Q: The target is a PaaI family thioesterase from Bacillaceae: MVKTTSFDWDHYISELVKDADKTFWGFLGCEMIELSQKQVVISLDVKDHHLNLLHILHGGVHASMLDNAMGLVTMAARPQESTVTTNLNIHFMSQIKKQHITVYADIIHESKTMLTTQGRIEDEHGKVCTIGTGSFRVIK

The starting design is a 64-residue minibinder: MTEEEIRKEAEEQVRILREMRAEGDSKEKVLRALKMYMLIAHEEGEMTDDYRDRMGEAYEEIRA

The predicted pose of the binder on its target:
């Protein structure tokens, strides 16, 4: 049994997770399910603090989860660059109560300076409850 | 991916990171790119020993 690397990758990956947990990502409770250049899948266990006064998922959380997933897929597609959200369009079609939800995002179109994405939120039964599009600008 | 394909990908990623530094990108920006490459590789099960060695060397080079 021969070790061929001196770099502590377990520690490095752990530090990446800690950094994300300190941001809005971690505050929401996001979990990454799948990350590739083609698609991002993230999830959320919807709890009381995610709900509005009517006890359904806050519209801002729908938007935040879609922005997180769509933004992450732009970063996976363009690791050399950074992107920022310039537009979100969101259609809320079905209410979501406390449950586990899954969010999917992928790239529709990209140019040198802009990426256009789409995404959806599915409830725990696979029903599409929310859809959206996003525009992201490449920054230096 | 085969180990050969993963090795070629690692070589290309390291080349890109070095080009970013040579063109004046900050250490912080280049480390963010490295972090994203590694996160993708980790999630796709492509963190071979060779990949780890190459990216680890690049990491130390960038932060020095």
């Amino acid at each position: 049994m021969v070790k061929t690397t001196s770099f502590d990758w377990d520690h490095y990956i752990s530090e990446l997770v800690k950094d994300a947990d300190k941001t809005f990502w971690g505050f929401l409770g996001c979990e990454m399910i799948e990350l590739s250049q083609k698609q991002v899948v993230i999830s959320l266990d919807v709890k009381d603090h995610h709900l509005n006064l009517l006890h359904i998922l806050h519209g801002g959380v729908h938007a935040s989860m879609l922005d997180n997933a769509m933004g992450l897929v732009t970063m996976a597609a363009r690791p050399q660059e950074s992107t920022v959200t310039t537009n979100l369009n969101i259609h809320f079609m079905s209410q979501i109560k406390k449950q586990h939800i899954t969010v999917y995002a992928d790239i529709i179109h990209e140019s040198k300076t802009m990426l256009t994405t789409q995404g959806r939120i599915e409830d725990e039964h696979g029903k599409v409850c929310t859809i959206g599009t996003g525009s992201f600008r490449v920054i230096k | 991916m085969t180990e050969e394909e993963i090795r070629k990908e690692a070589e290309e990623q390291v080349r890109i990171l070095r080009e970013m530094r040579a063109e004046g990108d900050s250490k912080e920006k280049v480390l963010r790119a490295l972090k994203m490459y590694m996160l993708i590789a980790h999630e796709e099960g492509e963190m071979t020993d060779d990949y780890r060695d190459r990216m680890g060397e690049a990491y130390e080079e960038i932060r020095a």

How does it sit?

A: Every structure and effect here is predicted, and none is measured. The binder's second helix lies across target Trp9, Tyr12, Leu16, Leu35, Ala76 and Pro79, a largely hydrophobic surface. Its first helix reaches target Gln80, and its third meets target Phe7, Trp9 and Tyr12.

Q: What does K35T/E44K do? Binder Lys35 rests against target Tyr12 and Leu16, while Glu44 grazes target Leu35 and Ser36.

A: The modelled interface improves greatly, and this becomes the parent sequence for further mutations. Thr35 keeps both neighbours and hydrogen-bonds to target Tyr12, while Lys44 has no lasting partner. Binder Arg52 loses its backbone hydrogen bond to target Trp9. The threonine's bond may explain the gain, though neither mutation is isolated.

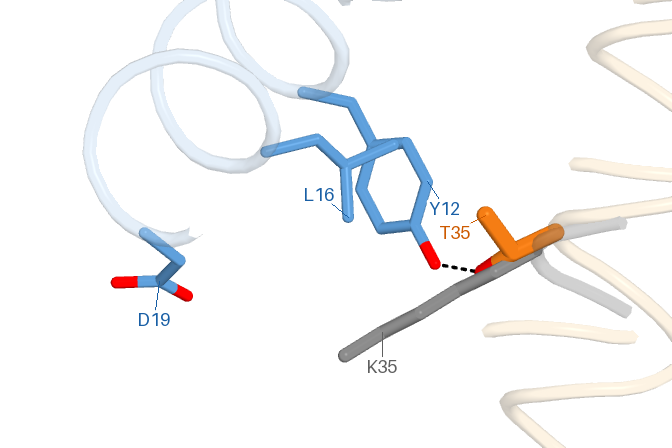
K35T beside target Tyr12, Leu16 and Asp19, with the old side chain gray, the new one orange and target residues blue. The close-ups each come from a single predicted structure, whose polar contacts are dashed; the text goes by what most predictions agree on, which may be fewer bonds.

Q: And L39W/I40M/R52Y? Leu39 touches target Trp9 and Leu35, Ile40 target Leu35 and Ala76, and Arg52 target Phe7.

A: The predicted effect is neutral, so the parent sequence stays. Trp39 adds target Ile13, Met40 adds target Ser36 and Gln37, and Tyr52 hydrogen-bonds to the target backbone at Phe7 and Trp9. Binder Glu43 loses target Leu35, and the added contacts bring no net gain.

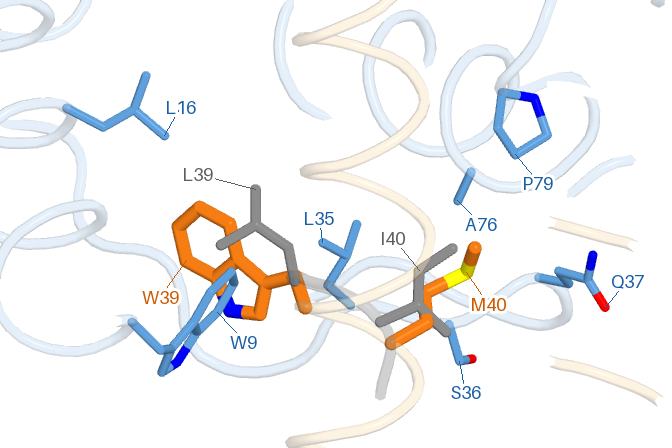
I40M and L39W with target Trp9, Leu35, Gln37 and Ala76.

Q: What about L39M/M47L/G56Y? Like Leu39, binder Met47 meets target Trp9; Gly56 skims target Phe7.

A: The modelled interface is about as good as before, and nothing is kept. Met39 adds target Met32, Leu47 retains target Trp9, and Tyr56 reaches target Thr4, Ser6 and Phe7. The swaps at 39 and 47 probably preserve similar hydrophobic packing.

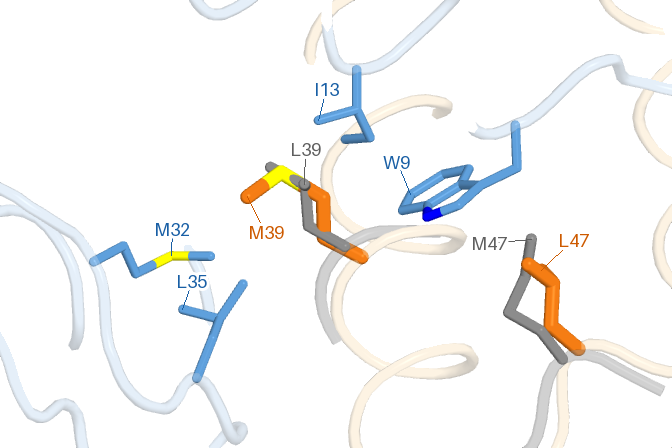
L39M and M47L with target Trp9, Ile13, Met32 and Leu35.

Q: How does T35V/I40Y fare, with Thr35 bonded to target Tyr12 and Ile40 against target Leu35 and Ala76?

A: The predicted effect is strongly negative, and no reliable binding arrangement emerges. Valine lacks threonine's hydroxyl, and tyrosine may crowd the site; either could be responsible.

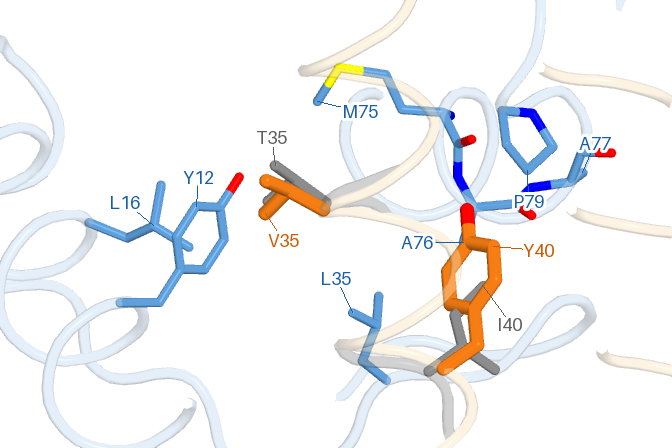
I40Y and T35V laid onto the earlier design's pose, near target Tyr12, Leu16, Leu35 and Ala76.

Q: Binder Tyr59 lies against target Phe7 and Tyr12. What happens with Y59E?

A: The modelled interface deteriorates sharply, leaving the binder's placement uncertain. A charged carboxylate is probably a poor substitute for a ring among aromatic neighbours.

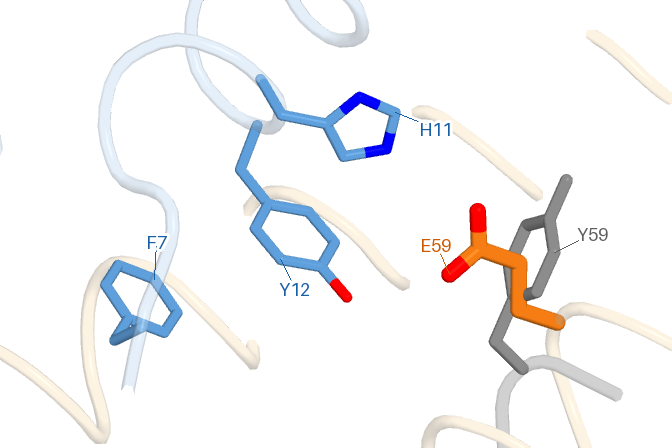
Y59E with target Phe7, His11 and Tyr12.

Q: And T35F, replacing the threonine beside target Tyr12 and Leu16?

A: Its predicted effect is negative. Phe35 touches target Trp9 and Tyr12 but gives up the hydrogen bond and target Leu16, suggesting that a small polar residue fits better.

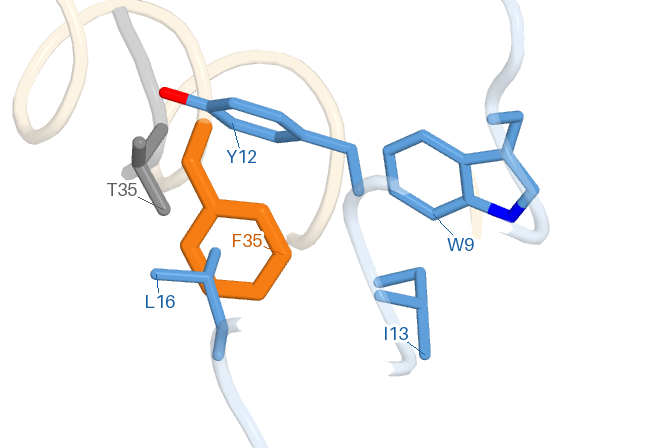
T35F with target Trp9, Tyr12, Ile13 and Leu16.

Q: Binder Glu43 leans on target Leu35. What does E43S do?

A: The modelled interface improves, and E43S joins the parent sequence. Ser43 keeps that contact and hydrogen-bonds to the backbone of target Leu35. Its short side chain seems well suited to approaching the strand.

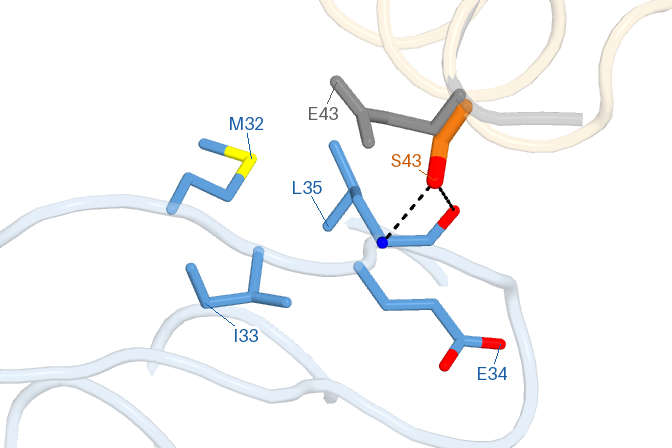
E43S with target Met32, Ile33, Glu34 and Leu35.

Q: What of K29D/Y59R? Lys29 brushes target Gln80 and Lys140, and Tyr59 meets target Phe7 and Tyr12.

A: This design has a large negative predicted effect. The binder sits differently, with Asp29 faintly contacting target Trp9, and Arg59 target Gln37 and Gln80. Lost aromatic packing is a plausible cause, though the charge reversal may contribute.

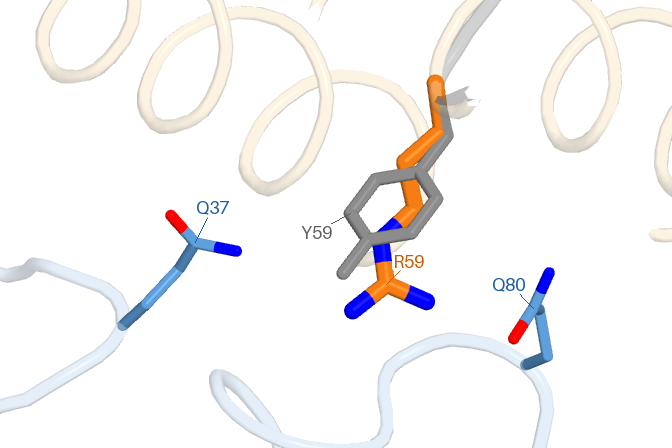
Y59R near target Gln37 and Gln80, with the old binder laid onto the new pose.

Q: And L34Q/I40Y? Leu34 only grazes target Tyr12, while Ile40 contacts target Leu35, Gln37 and Ala76.

A: The modelled interface deteriorates severely, with no dependable placement. I40Y recurs, which casts suspicion on its bulk, but a polar glutamine at 34 could also disturb packing.

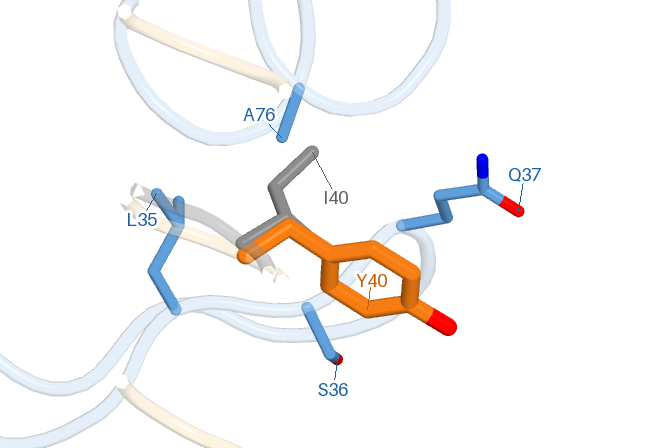
I40Y with target Leu35, Ser36, Gln37 and Ala76.

Q: How about L39F/I40L/E57F? Binder Leu39 and Ile40 share target Leu35, and Glu57 has no regular partner.

A: The predicted effect is negative. Phe39 trades target Trp9 and Leu35 for Ile13, Leu16 and Met32; Leu40 loses target Ala76; Phe57 just reaches target Val2. Binder Ser43 also loses packing against target Leu35, so a looser fit there may be the cost.

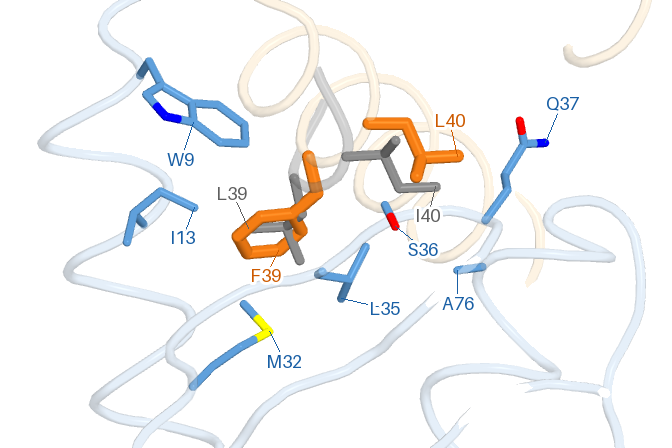
I40L and L39F with target Trp9, Ile13, Leu35 and Ala76.

Q: What follows from L39Y/E57D/Y59K? Leu39 meets target Trp9 and Leu35, Glu57 nothing steadily, and Tyr59 target Phe7 and Tyr12.

A: A steep deterioration of the modelled interface follows, and the binder has no trustworthy position. The mutations at 39 and 59 are the likelier causes, since both put polar groups into hydrophobic contacts.

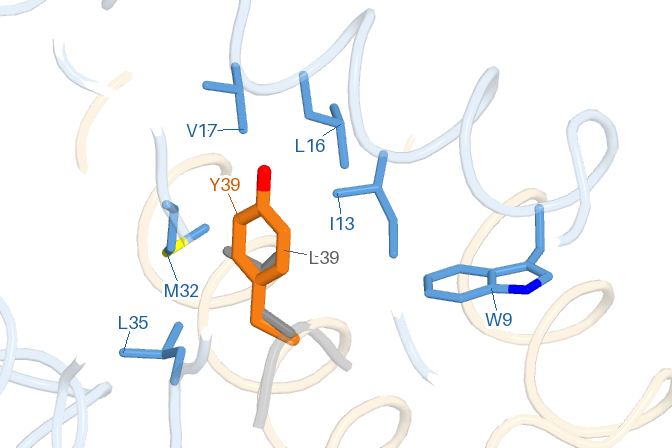
L39Y with target Trp9, Ile13, Leu16 and Leu35.

Q: Binder Ala33 lightly contacts target Pro79 and Gln80. What about A33R?

A: The predicted effect is strongly negative, with no convincing pose. There may be too little room for a long, charged side chain beside that target loop.

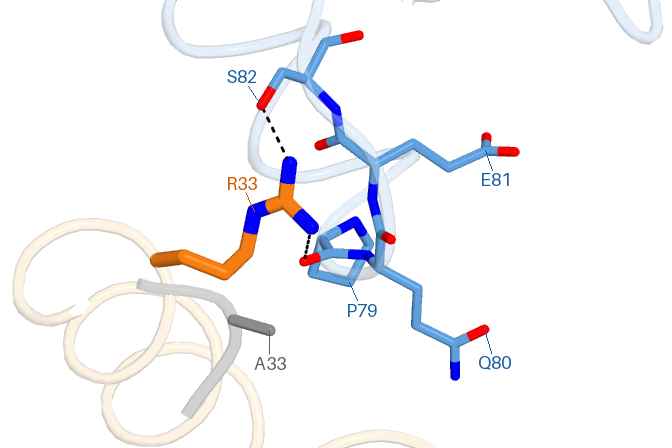
A33R with target Pro79, Gln80, Glu81 and Ser82.

Q: And Y37L/S43Q? Tyr37 rests on target Pro79, and Ser43 bonds to the backbone of target Leu35.

A: The modelled interface deteriorates greatly. Both new residues keep those neighbours, but the hydrogen bond disappears. Glutamine may be too long to form it, and leucine may cover the proline less well than a ring does.

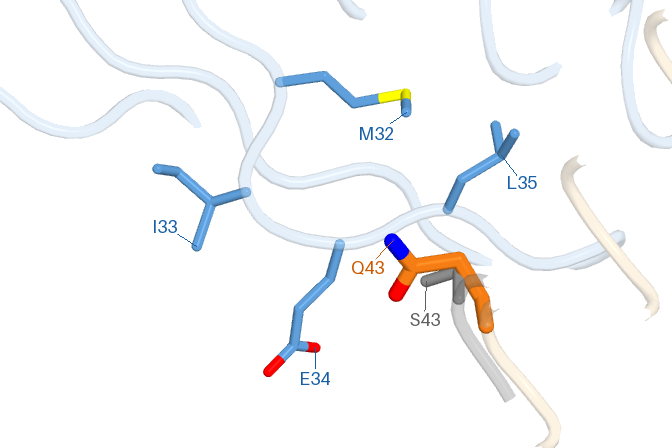
S43Q with target Met32, Ile33, Glu34 and Leu35.

Q: What does L39F do alone, replacing the leucine against target Trp9 and Leu35?

A: Its predicted effect is large and negative. Phe39 contacts target Ile13, Leu16 and Leu35 but leaves Trp9. Tryptophan and methionine both kept target Trp9 in the neutral designs, so that loss may matter more than size.

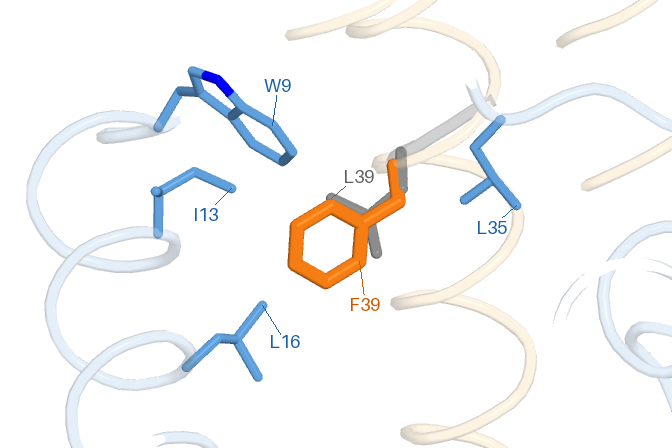
L39F with target Trp9, Ile13, Leu16 and Leu35.

Q: How does R32F/K44F/E57S fare? Arg32 skims target Ser82, Lys44 skims target Gln37, and Glu57 lacks a steady contact.

A: Here the modelled interface deteriorates sharply, and the binder cannot be placed reliably. Such faint original contacts do not explain the result.

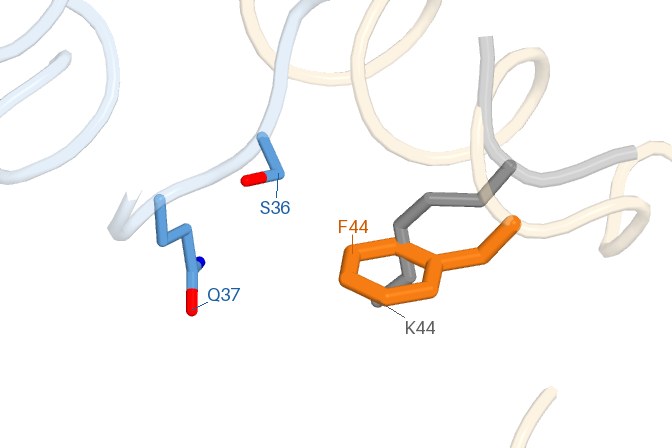
K44F with target Ser36 and Gln37.

Q: And H42L/R52K/R63K? His42 lies against target Trp9, Arg52 brushes target Phe7 and Trp9, and Arg63 has no consistent partner.

A: The predicted effect is positive, and all three enter the parent sequence. Lys52 lies along target Trp9 and makes a backbone hydrogen bond to it, Leu42 grazes target Ile13, and Lys63 stays unengaged. Binder Leu34 gains target Trp9, and Met38 gains target Tyr12 and Ile13, while Thr35 loses packing against target Tyr12 but keeps its bond. A closer fit around this target helix may be the reason, though no single mutation can be credited.

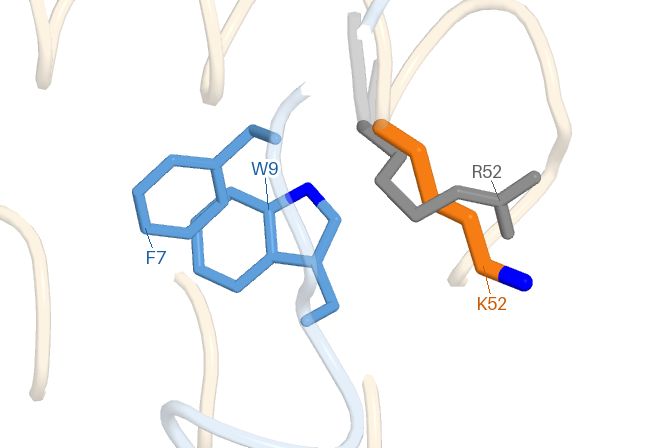
R52K with target Phe7 and Trp9.

Q: What about R32S/M36L/R54K? Arg32 grazes target Ser82, Met36 spans target Leu35, Met75, Ala76 and Pro79, and Arg54 has no stable contact.

A: The modelled interface deteriorates. Leu36 retains only target Met75 and Pro79, while binder Ser32 and Lys54 touch nothing steadily. Methionine's longer reach may be what is missed.

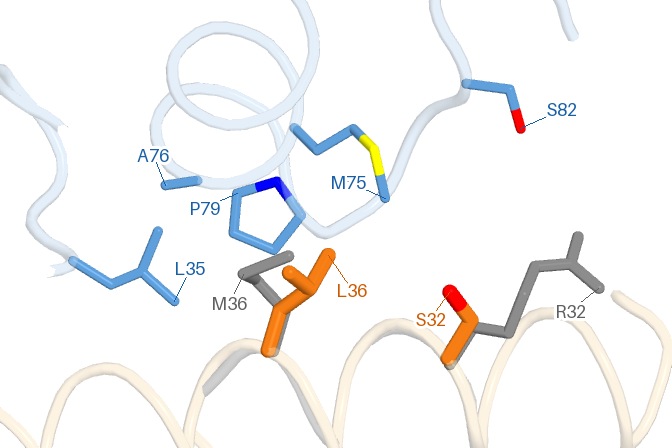
M36L and R32S with target Leu35, Met75, Ala76, Pro79 and Ser82.

Q: And Y37L/Y59R, where Tyr37 covers target Pro79 and Tyr59 meets target Phe7 and Tyr12?

A: The predicted effect is heavily negative, and no credible pose remains. Removing the rings probably costs packing at both sites, though their shares cannot be separated.

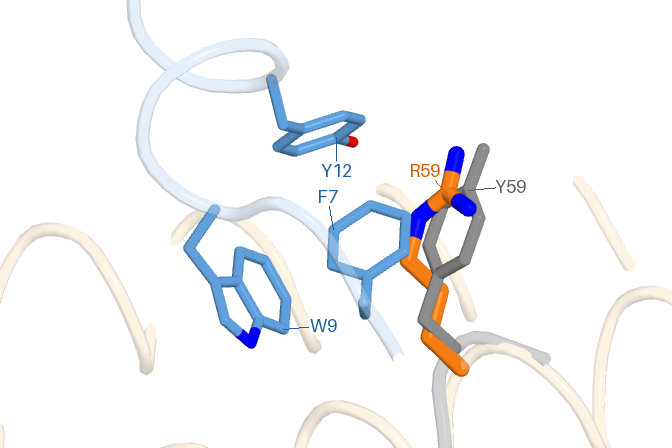
Y59R with target Phe7, Trp9 and Tyr12.

Q: Which design comes out best overall?

A: K35T/H42L/E43S/E44K/R52K/R63K, whose interface is confidently modelled and greatly improved over the start: MTEEEIRKEAEEQVRILREMRAEGDSKEKVLRALTMYMLIALSKGEMTDDYKDRMGEAYEEIKA

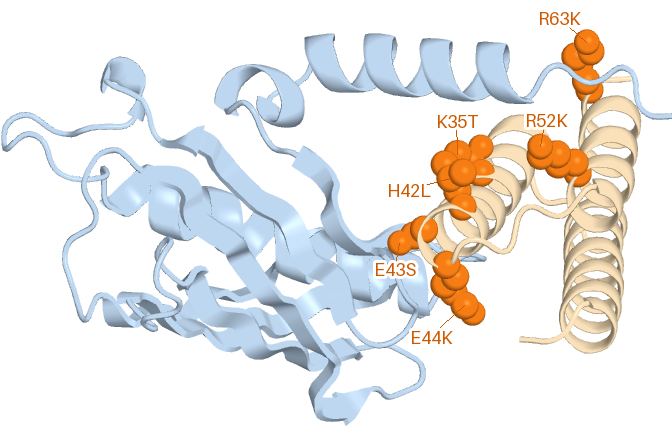
The whole final complex, with the target pale blue, the binder pale orange and side chains that differ from the start as orange spheres.

Q: What does this target want from a binder?

A: The predictions favor hydrophobic coverage with small, well-placed hydrogen-bonding residues: binder Thr35 for target Tyr12, and Ser43 for the backbone of target Leu35. They favor an aromatic Tyr59 against target Phe7 and Tyr12, and the nonpolar parts of binder Leu34, Met38, Met47, Lys52 and Met55 around target Trp9. On the evidence of combined mutations, they also favor keeping the binder's long Met36, aromatic Tyr37 and branched Ile40 over the patch formed by target Leu35, Ala76 and Pro79.

In the binder, they disfavor charge at 59, arginine at 33, phenylalanine at 35 or 39, and possibly tyrosine at 40. Larger side chains that merely add contacts do not necessarily improve the modelled interface.